Student: The target is an RHS repeat protein from Pseudomonadota: FADALGNKTAYEYKTGQLAKVSHPDKTEERFDYDAEGRLLTHSDGLDRCTTWSYTAAGLLAERIDANEHTLRYRWDKLGRLIGLENENESKATFFYDPVGRLLQETGFDGLVTRYQ

The starting design is a 64-residue minibinder: MSRRRRMPLLRYRDKSYLVNAMLDDDGNVEVQAFGIDSDTGLPSRFSDEEKEEIAELAREELER

Predicted starting complex, target first:
Amino acid sequence: FADALGNKTAYEYKTGQLAKVSHPDKTEERFDYDAEGRLLTHSDGLDRCTTWSYTAAGLLAERIDANEHTLRYRWDKLGRLIGLENENESKATFFYDPVGRLLQETGFDGLVTRYQ
Amino acid sequence: MSRRRRMPLLRYRDKSYLVNAMLDDDGNVEVQAFGIDSDTGLPSRFSDEEKEEIAELAREELER
Repeated sequence: FADALGNKTAYEYKTGQLAKVSHPDKTEERFDYDAEGRLLTHSDGLDRCTTWSYTAAGLLAERIDANEHTLRYRWDKLGRLIGLENENESKATFFYDPVGRLLQETGFDGLVTRYQ
Repeated sequence: MSRRRRMPLLRYRDKSYLVNAMLDDDGNVEVQAFGIDSDTGLPSRFSDEEKEEIAELAREELER
């Protein structure tokens, strides 16, 4: 993809997995994976590194950002995201209809959004 | 080889997402309503059309 000035994003792969993105402004993102091929670390072009961990079922469990703030993820038995908890113990929640459409979310600030 | 749920990292519209995608025995891929934006860790909601496009990307990754 190119920006409005024709500069292009470049991609680098290692062992078939995306390892680096070079942006038109010359910044880079880097990605490292565990032996199972799951994302472990992501670095942006500002030297900020994020780490990821997973549940035994292979779903995302926790993200730790460059400031050591955590974000924890909750999933239902169908693998749908139902909750987040941030480092301040604030929670976001998500509710679905029987066919998996999002009906409602509550943000970290308690704001409720309903979808029809 | 084992077919199991995992969180592949997918590149979609110039952003990277961790996506809960499941490959079934018939080769169909089910994608959930949210992808996790790899930059922020926050969920990003996909439309039904976007889920179809994401499912095709996920199939290639899950069969790798």

Where do they meet?

Tutor: Along target strands bearing Phe31, Trp52, Tyr73 and Phe94, and loops bearing Leu39, Leu59, Leu60 and Leu102. All structures and binding effects here are computed, not measured.

Student: Binder Leu18 rests on target Leu39, Trp52 and Leu60, and binder Pro43 on target Leu81, Leu84 and Phe94. Gain, loss or no change from Leu18Trp with Pro43Gln?

Tutor: A large predicted loss. Trp18 keeps the same partners, but Gln43 only skims the target and the binder shifts. Extra bulk or a polar group on a greasy patch could be responsible.

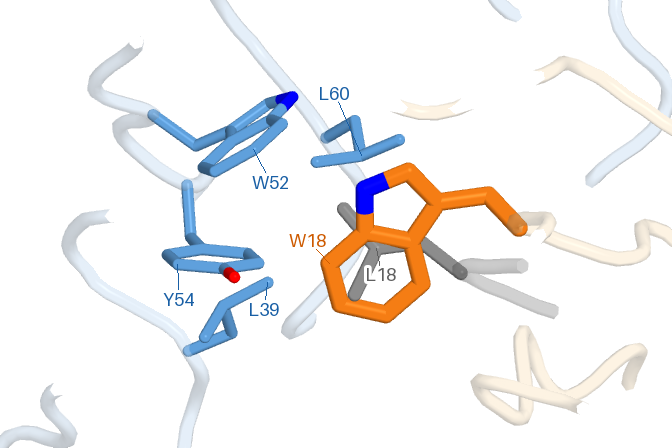
Leu18Trp near target Leu39, Trp52 and Leu60, with the old side chain gray, the new one orange and target residues blue. Dashes in these pictures mark polar contacts in a single prediction; the description keeps to bonds found in a majority of the models.

Student: Binder Gln32 lies against target Gly79 and Arg80. Is the Gln32Asn variant tighter or looser than the running best?

Tutor: Neither; predicted affinity is similar. Asn32 hydrogen-bonds to the backbone of target Gly79, perhaps offsetting the lost packing. The starting design stays.

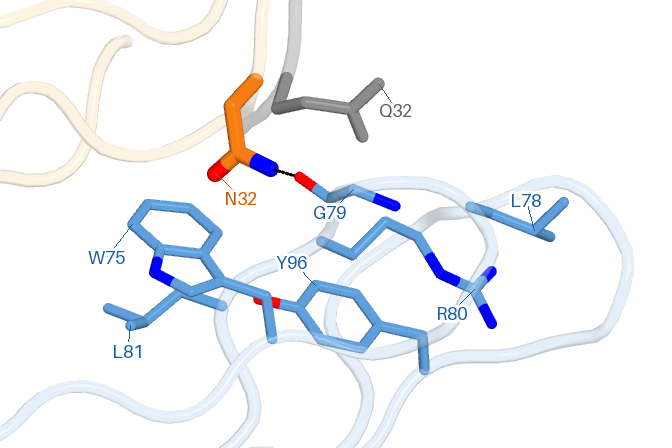
Gln32Asn near target Gly79 and Arg80.

Student: Binder Arg6 grazes target Gly58. Will the target be bound less tightly after Arg6Ala?

Tutor: No, about equally tightly, by prediction. Ala6 has no lasting contact, and the arginine probably contributed little.

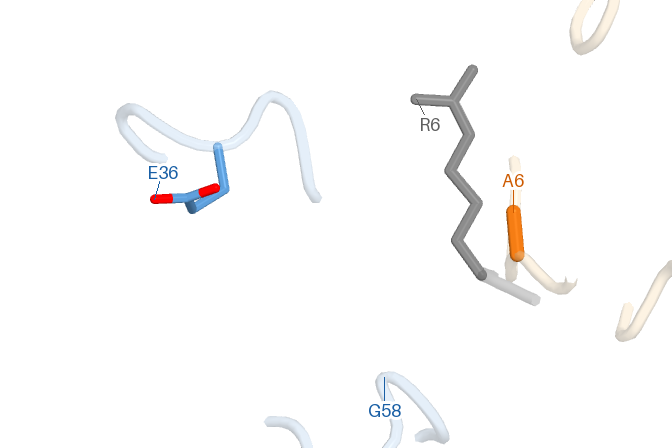
Arg6Ala near target Glu36 and Gly58.

Student: Binder Arg45 leans on target Leu102 and Tyr115. Does Arg45Ile sacrifice binding strength?

Tutor: No, modelled strength is preserved. Ile45 keeps only Leu102, suggesting that the charge is dispensable.

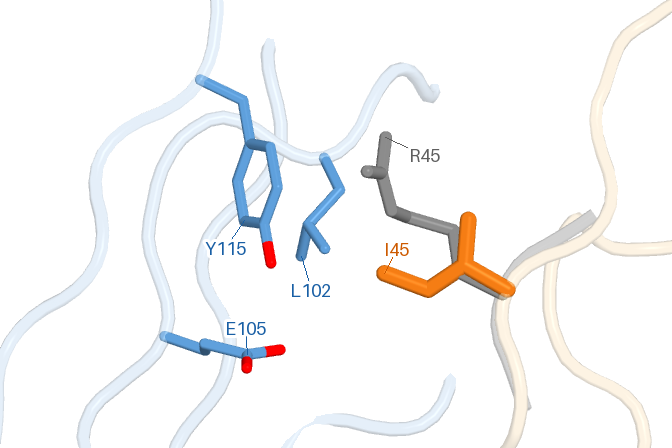
Arg45Ile near target Leu102 and Tyr115.

Student: Binder Arg4 brushes target Glu36, and binder Phe34 sits on target Phe94 and Leu102. What comes of Arg4Lys with Phe34Leu?

Tutor: A predicted gain, making this the running best. Lys4 has no steady partner, while Leu34 keeps both and adds target Leu81. Branched leucine may fit better than a flat ring, though the replacements aren't separated.

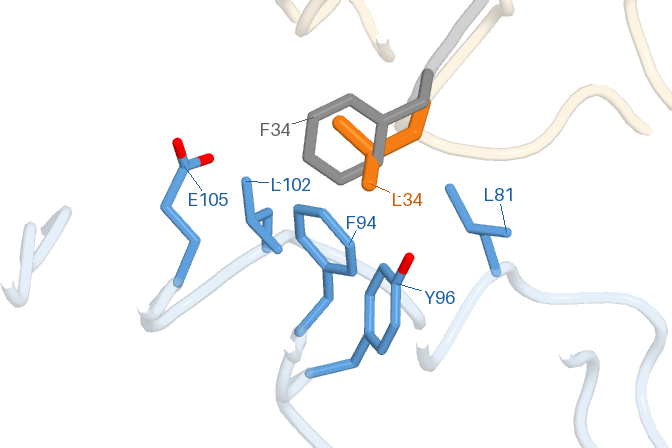
Phe34Leu near target Leu81, Phe94 and Leu102.

Student: From that seat on target Leu81, Phe94 and Leu102, does Leu34Pro bind tighter or looser?

Tutor: Looser, in the model, so leucine stays. Pro34 retains only Leu81. Proline has less reach and lacks a backbone NH, which may also disturb its strand.

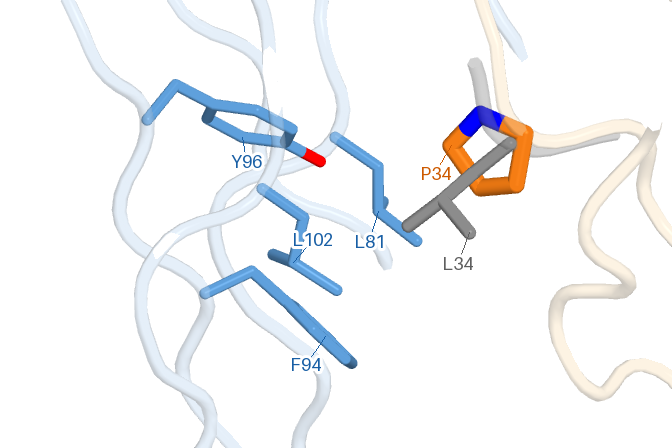
Leu34Pro near target Leu81, Phe94 and Leu102.

Student: Binder Pro8 has no steady contact, and Leu34 has those same partners. Is the target held less tightly after Pro8Val with Leu34Phe?

Tutor: Yes, much less tightly, as predicted. Phe34 loses target Leu81, and Val8 finds no partner. The contacts hardly explain so large a drop; Pro8 may help shape its loop.

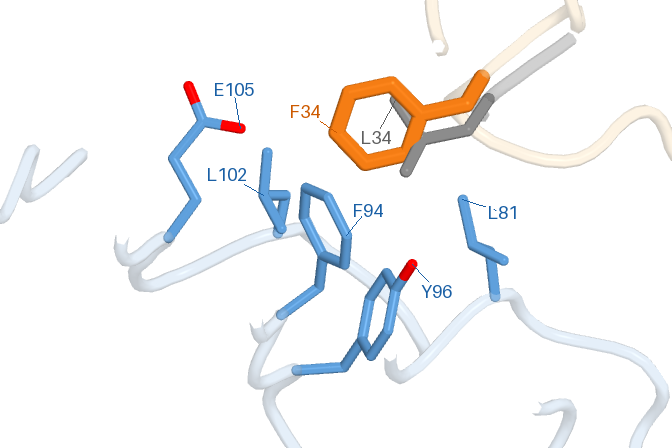
Leu34Phe near target Leu81, Phe94 and Leu102.

Student: Binder Leu42 skims target Leu71, Leu84 and Phe108; binder Glu61 skims target Gly16 and Gln17. Do Leu42Phe and Glu61Asn sacrifice strength?

Tutor: No, computed strength holds. Phe42 settles against Leu71 and Phe108, while Asn61 remains marginal. The added packing brings no evident benefit, and neither replacement is kept.

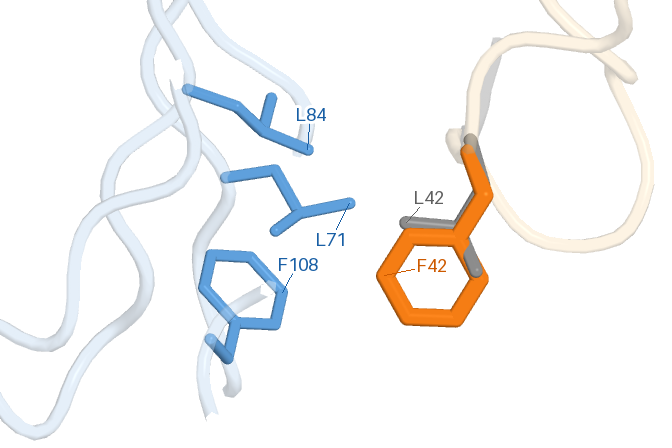
Leu42Phe near target Leu71, Leu84 and Phe108.

Student: Binder Ala33 brushes target Tyr96, Gly100 and Leu102, and Arg45 still meets target Leu102 and Tyr115. Gain, loss or no change from Ala33Leu with Arg45Met?

Tutor: No predicted change. Both new side chains reach target Leu102, but binder Leu34 loses it, so they may simply trade contacts.

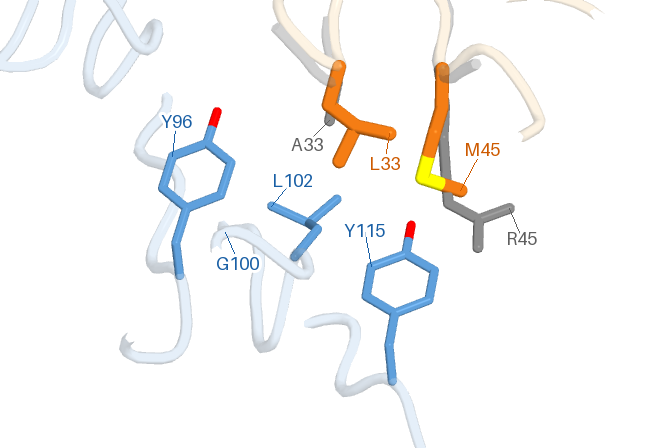
Arg45Met and Ala33Leu near target Tyr96, Leu102 and Tyr115.

Student: Binder Leu9 covers target Phe31, Tyr33 and Leu39, while binder Asp14 grazes target Tyr11. Tighter or looser with Leu9Gly and Asp14Glu?

Tutor: Looser, by prediction, so both are dropped. Neither new residue holds a contact. Uncovering the aromatic patch is the likelier cause, and glycine may also loosen the strand.

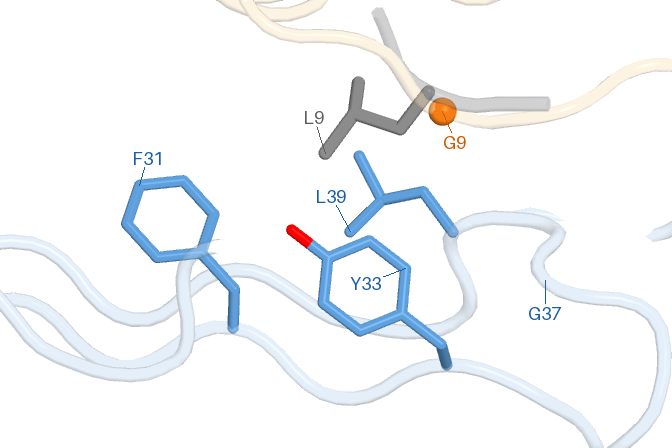
Leu9Gly near target Phe31, Tyr33 and Leu39.

Student: Binder Ile36 nestles against target Trp52, Leu60 and Tyr73. Will Ile36Val weaken the hold?

Tutor: No, the modelled hold is about equal. Val36 keeps those partners, so a slightly smaller branched side chain apparently suffices. Isoleucine stays.

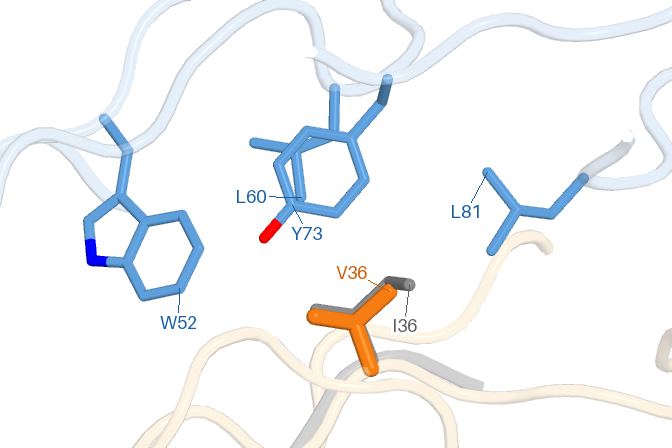
Ile36Val near target Trp52, Leu60 and Tyr73.

Student: Binder Arg5 lies on target Leu59. Does Arg5Leu cost strength?

Tutor: No, predicted strength is preserved. Leu5 makes no lasting contact, so arginine's was probably worth little.

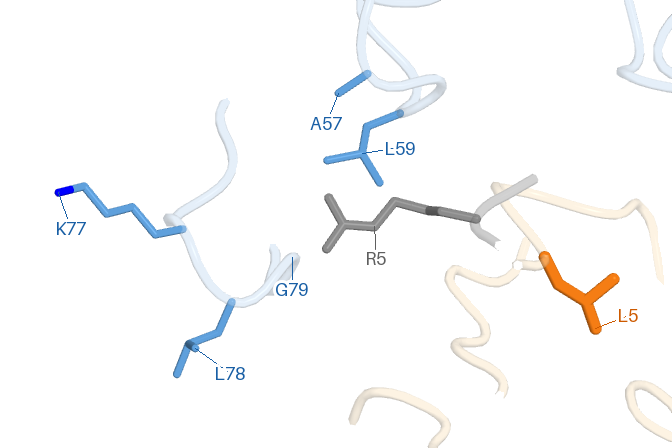
Arg5Leu near target Ala57 and Leu59.

Student: Again starting from Arg5 on target Leu59, gain, loss or no change from Arg5Tyr?

Tutor: A predicted gain, and the new running best. Tyr5 spreads over target Ala57, Gly58, Leu59 and Gly79, with hydrogen bonds involving backbone to target Ala57 and Arg38. A broad ring probably suits this glycine-rich surface, where leucine found no purchase.

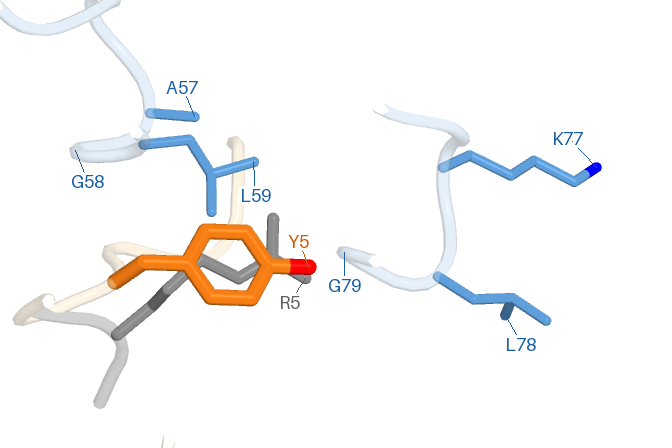
Arg5Tyr near target Ala57, Gly58, Leu59 and Gly79.

Student: Binder Tyr5 holds that loop surface, while binder Asp37 has no steady partner. Is Tyr5Arg with Asp37Glu tighter or looser?

Tutor: Looser, in the model, so tyrosine stays. The binder shifts, leaving Arg5 on target Gly37. Glu37 meets target His42 but approaches target Glu29. Losing the ring and pairing like charges may both hurt.

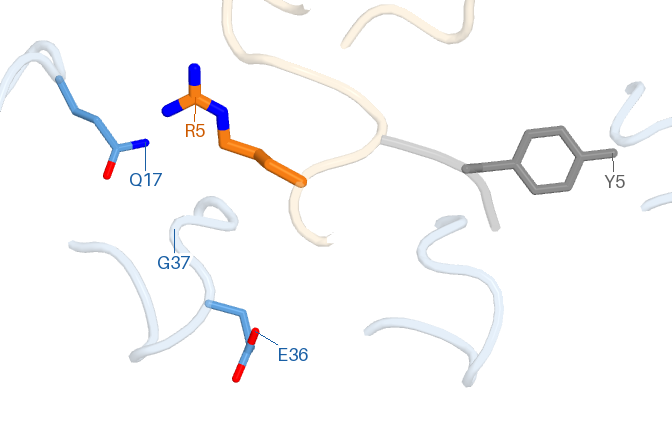
Tyr5Arg near target Glu36 and Gly37, with the old binder laid onto the new pose.

Student: Binder Met7 contacts target Tyr54, Leu59 and Trp75, and Leu9 covers target Phe31, Tyr33 and Leu39. Is the target bound less tightly after Met7Gln with Leu9Gln?

Tutor: Yes, far less tightly, by prediction. Gln7 hydrogen-bonds to the backbone of target Leu60, Gln9 merely brushes target Leu39, and binder Tyr5 loses its hydrogen bonds. Polar amides seem poor substitutes on these hydrophobic patches.

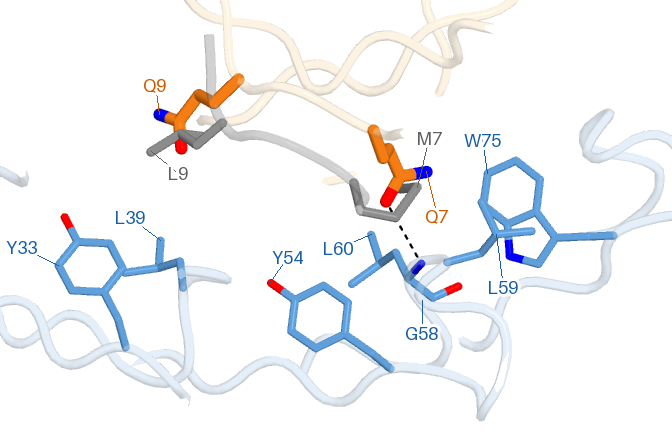
Met7Gln and Leu9Gln near target Tyr33, Leu39, Leu59 and Trp75.

Student: Binder Gln32 now just skims target Leu78, Gly79 and Arg80, and binder Ser38 skims target Trp52 and Arg63. Do Gln32Pro and Ser38Val sacrifice strength?

Tutor: No, predicted strength improves, and this becomes the running best. Pro32 has no steady contact. Val38 fits against target Leu39, His42 and Trp52, and its backbone hydrogen-bonds to target Arg63. Binder Arg11 also gains a salt bridge with target Glu29. Valine plausibly extends the hydrophobic cluster, but proline could contribute by stiffening its loop.

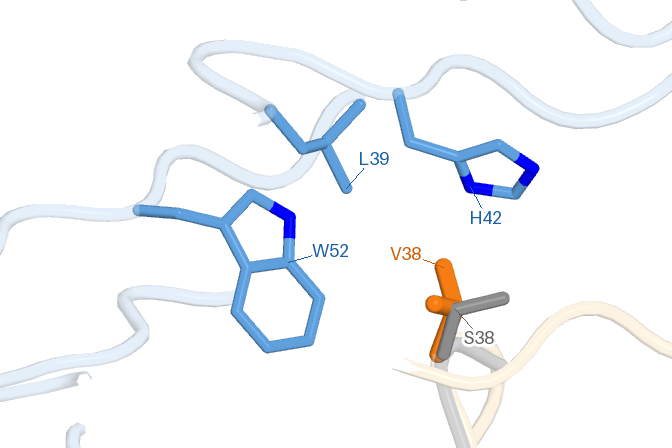
Ser38Val near target Leu39, His42 and Trp52.

Student: Binder Met22 grazes target Leu78, and Leu42 grazes target Leu71, Leu84 and Phe108. Gain, loss or no change from Met22Asn with Leu42Val?

Tutor: No predicted change, and neither is kept. Asn22 loses touch and Val42 only brushes Leu71; both positions appear peripheral.

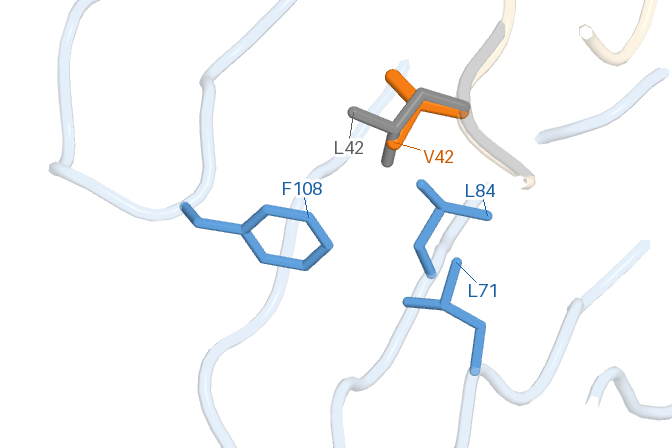
Leu42Val near target Leu71, Leu84 and Phe108.

Student: Which candidate is best overall?

Tutor: The one carrying Arg4Lys, Arg5Tyr, Gln32Pro, Phe34Leu and Ser38Val, predicted to bind far better than the start: MSRKYRMPLLRYRDKSYLVNAMLDDDGNVEVPALGIDVDTGLPSRFSDEEKEEIAELAREELER

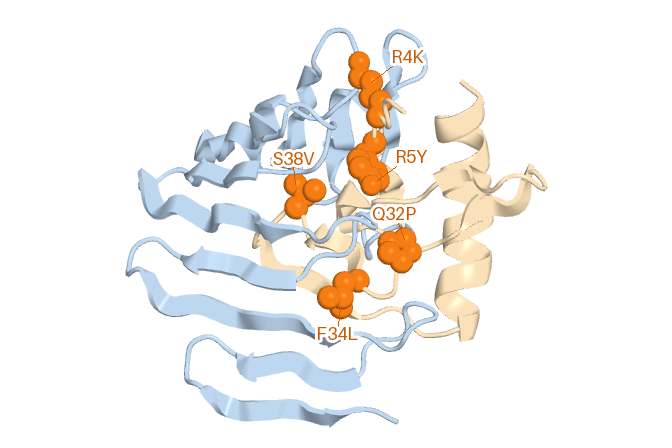
The final complex, target pale blue and binder pale orange, with side chains that differ from the start as orange spheres.

Student: What does this target want from a binder?

Tutor: The predictions favor hydrophobic coverage along its strands and loops. In the binder, that means tyrosine at 5 over target Ala57 to Leu59, leucine at 34 on target Phe94 and Leu102, and isoleucine or valine at 36 on target Trp52, Leu60 and Tyr73. Paired replacements also support, less directly, Met7 on target Trp75, Leu9 on target Phe31, Leu18 and Val38 around target Trp52, and Pro43 on target Leu81, Leu84 and Phe94. Backbone hydrogen bonds to target Arg63 and Tyr73 accompany this packing, while binder positions 6, 42 and 45 look tolerant.

The predictions argue against proline at binder position 34. With less certainty, they also disfavor glutamine at 7, 9 or 43, glycine at 9, tryptophan at 18, valine at 8, and glutamate at 37 near target Glu29.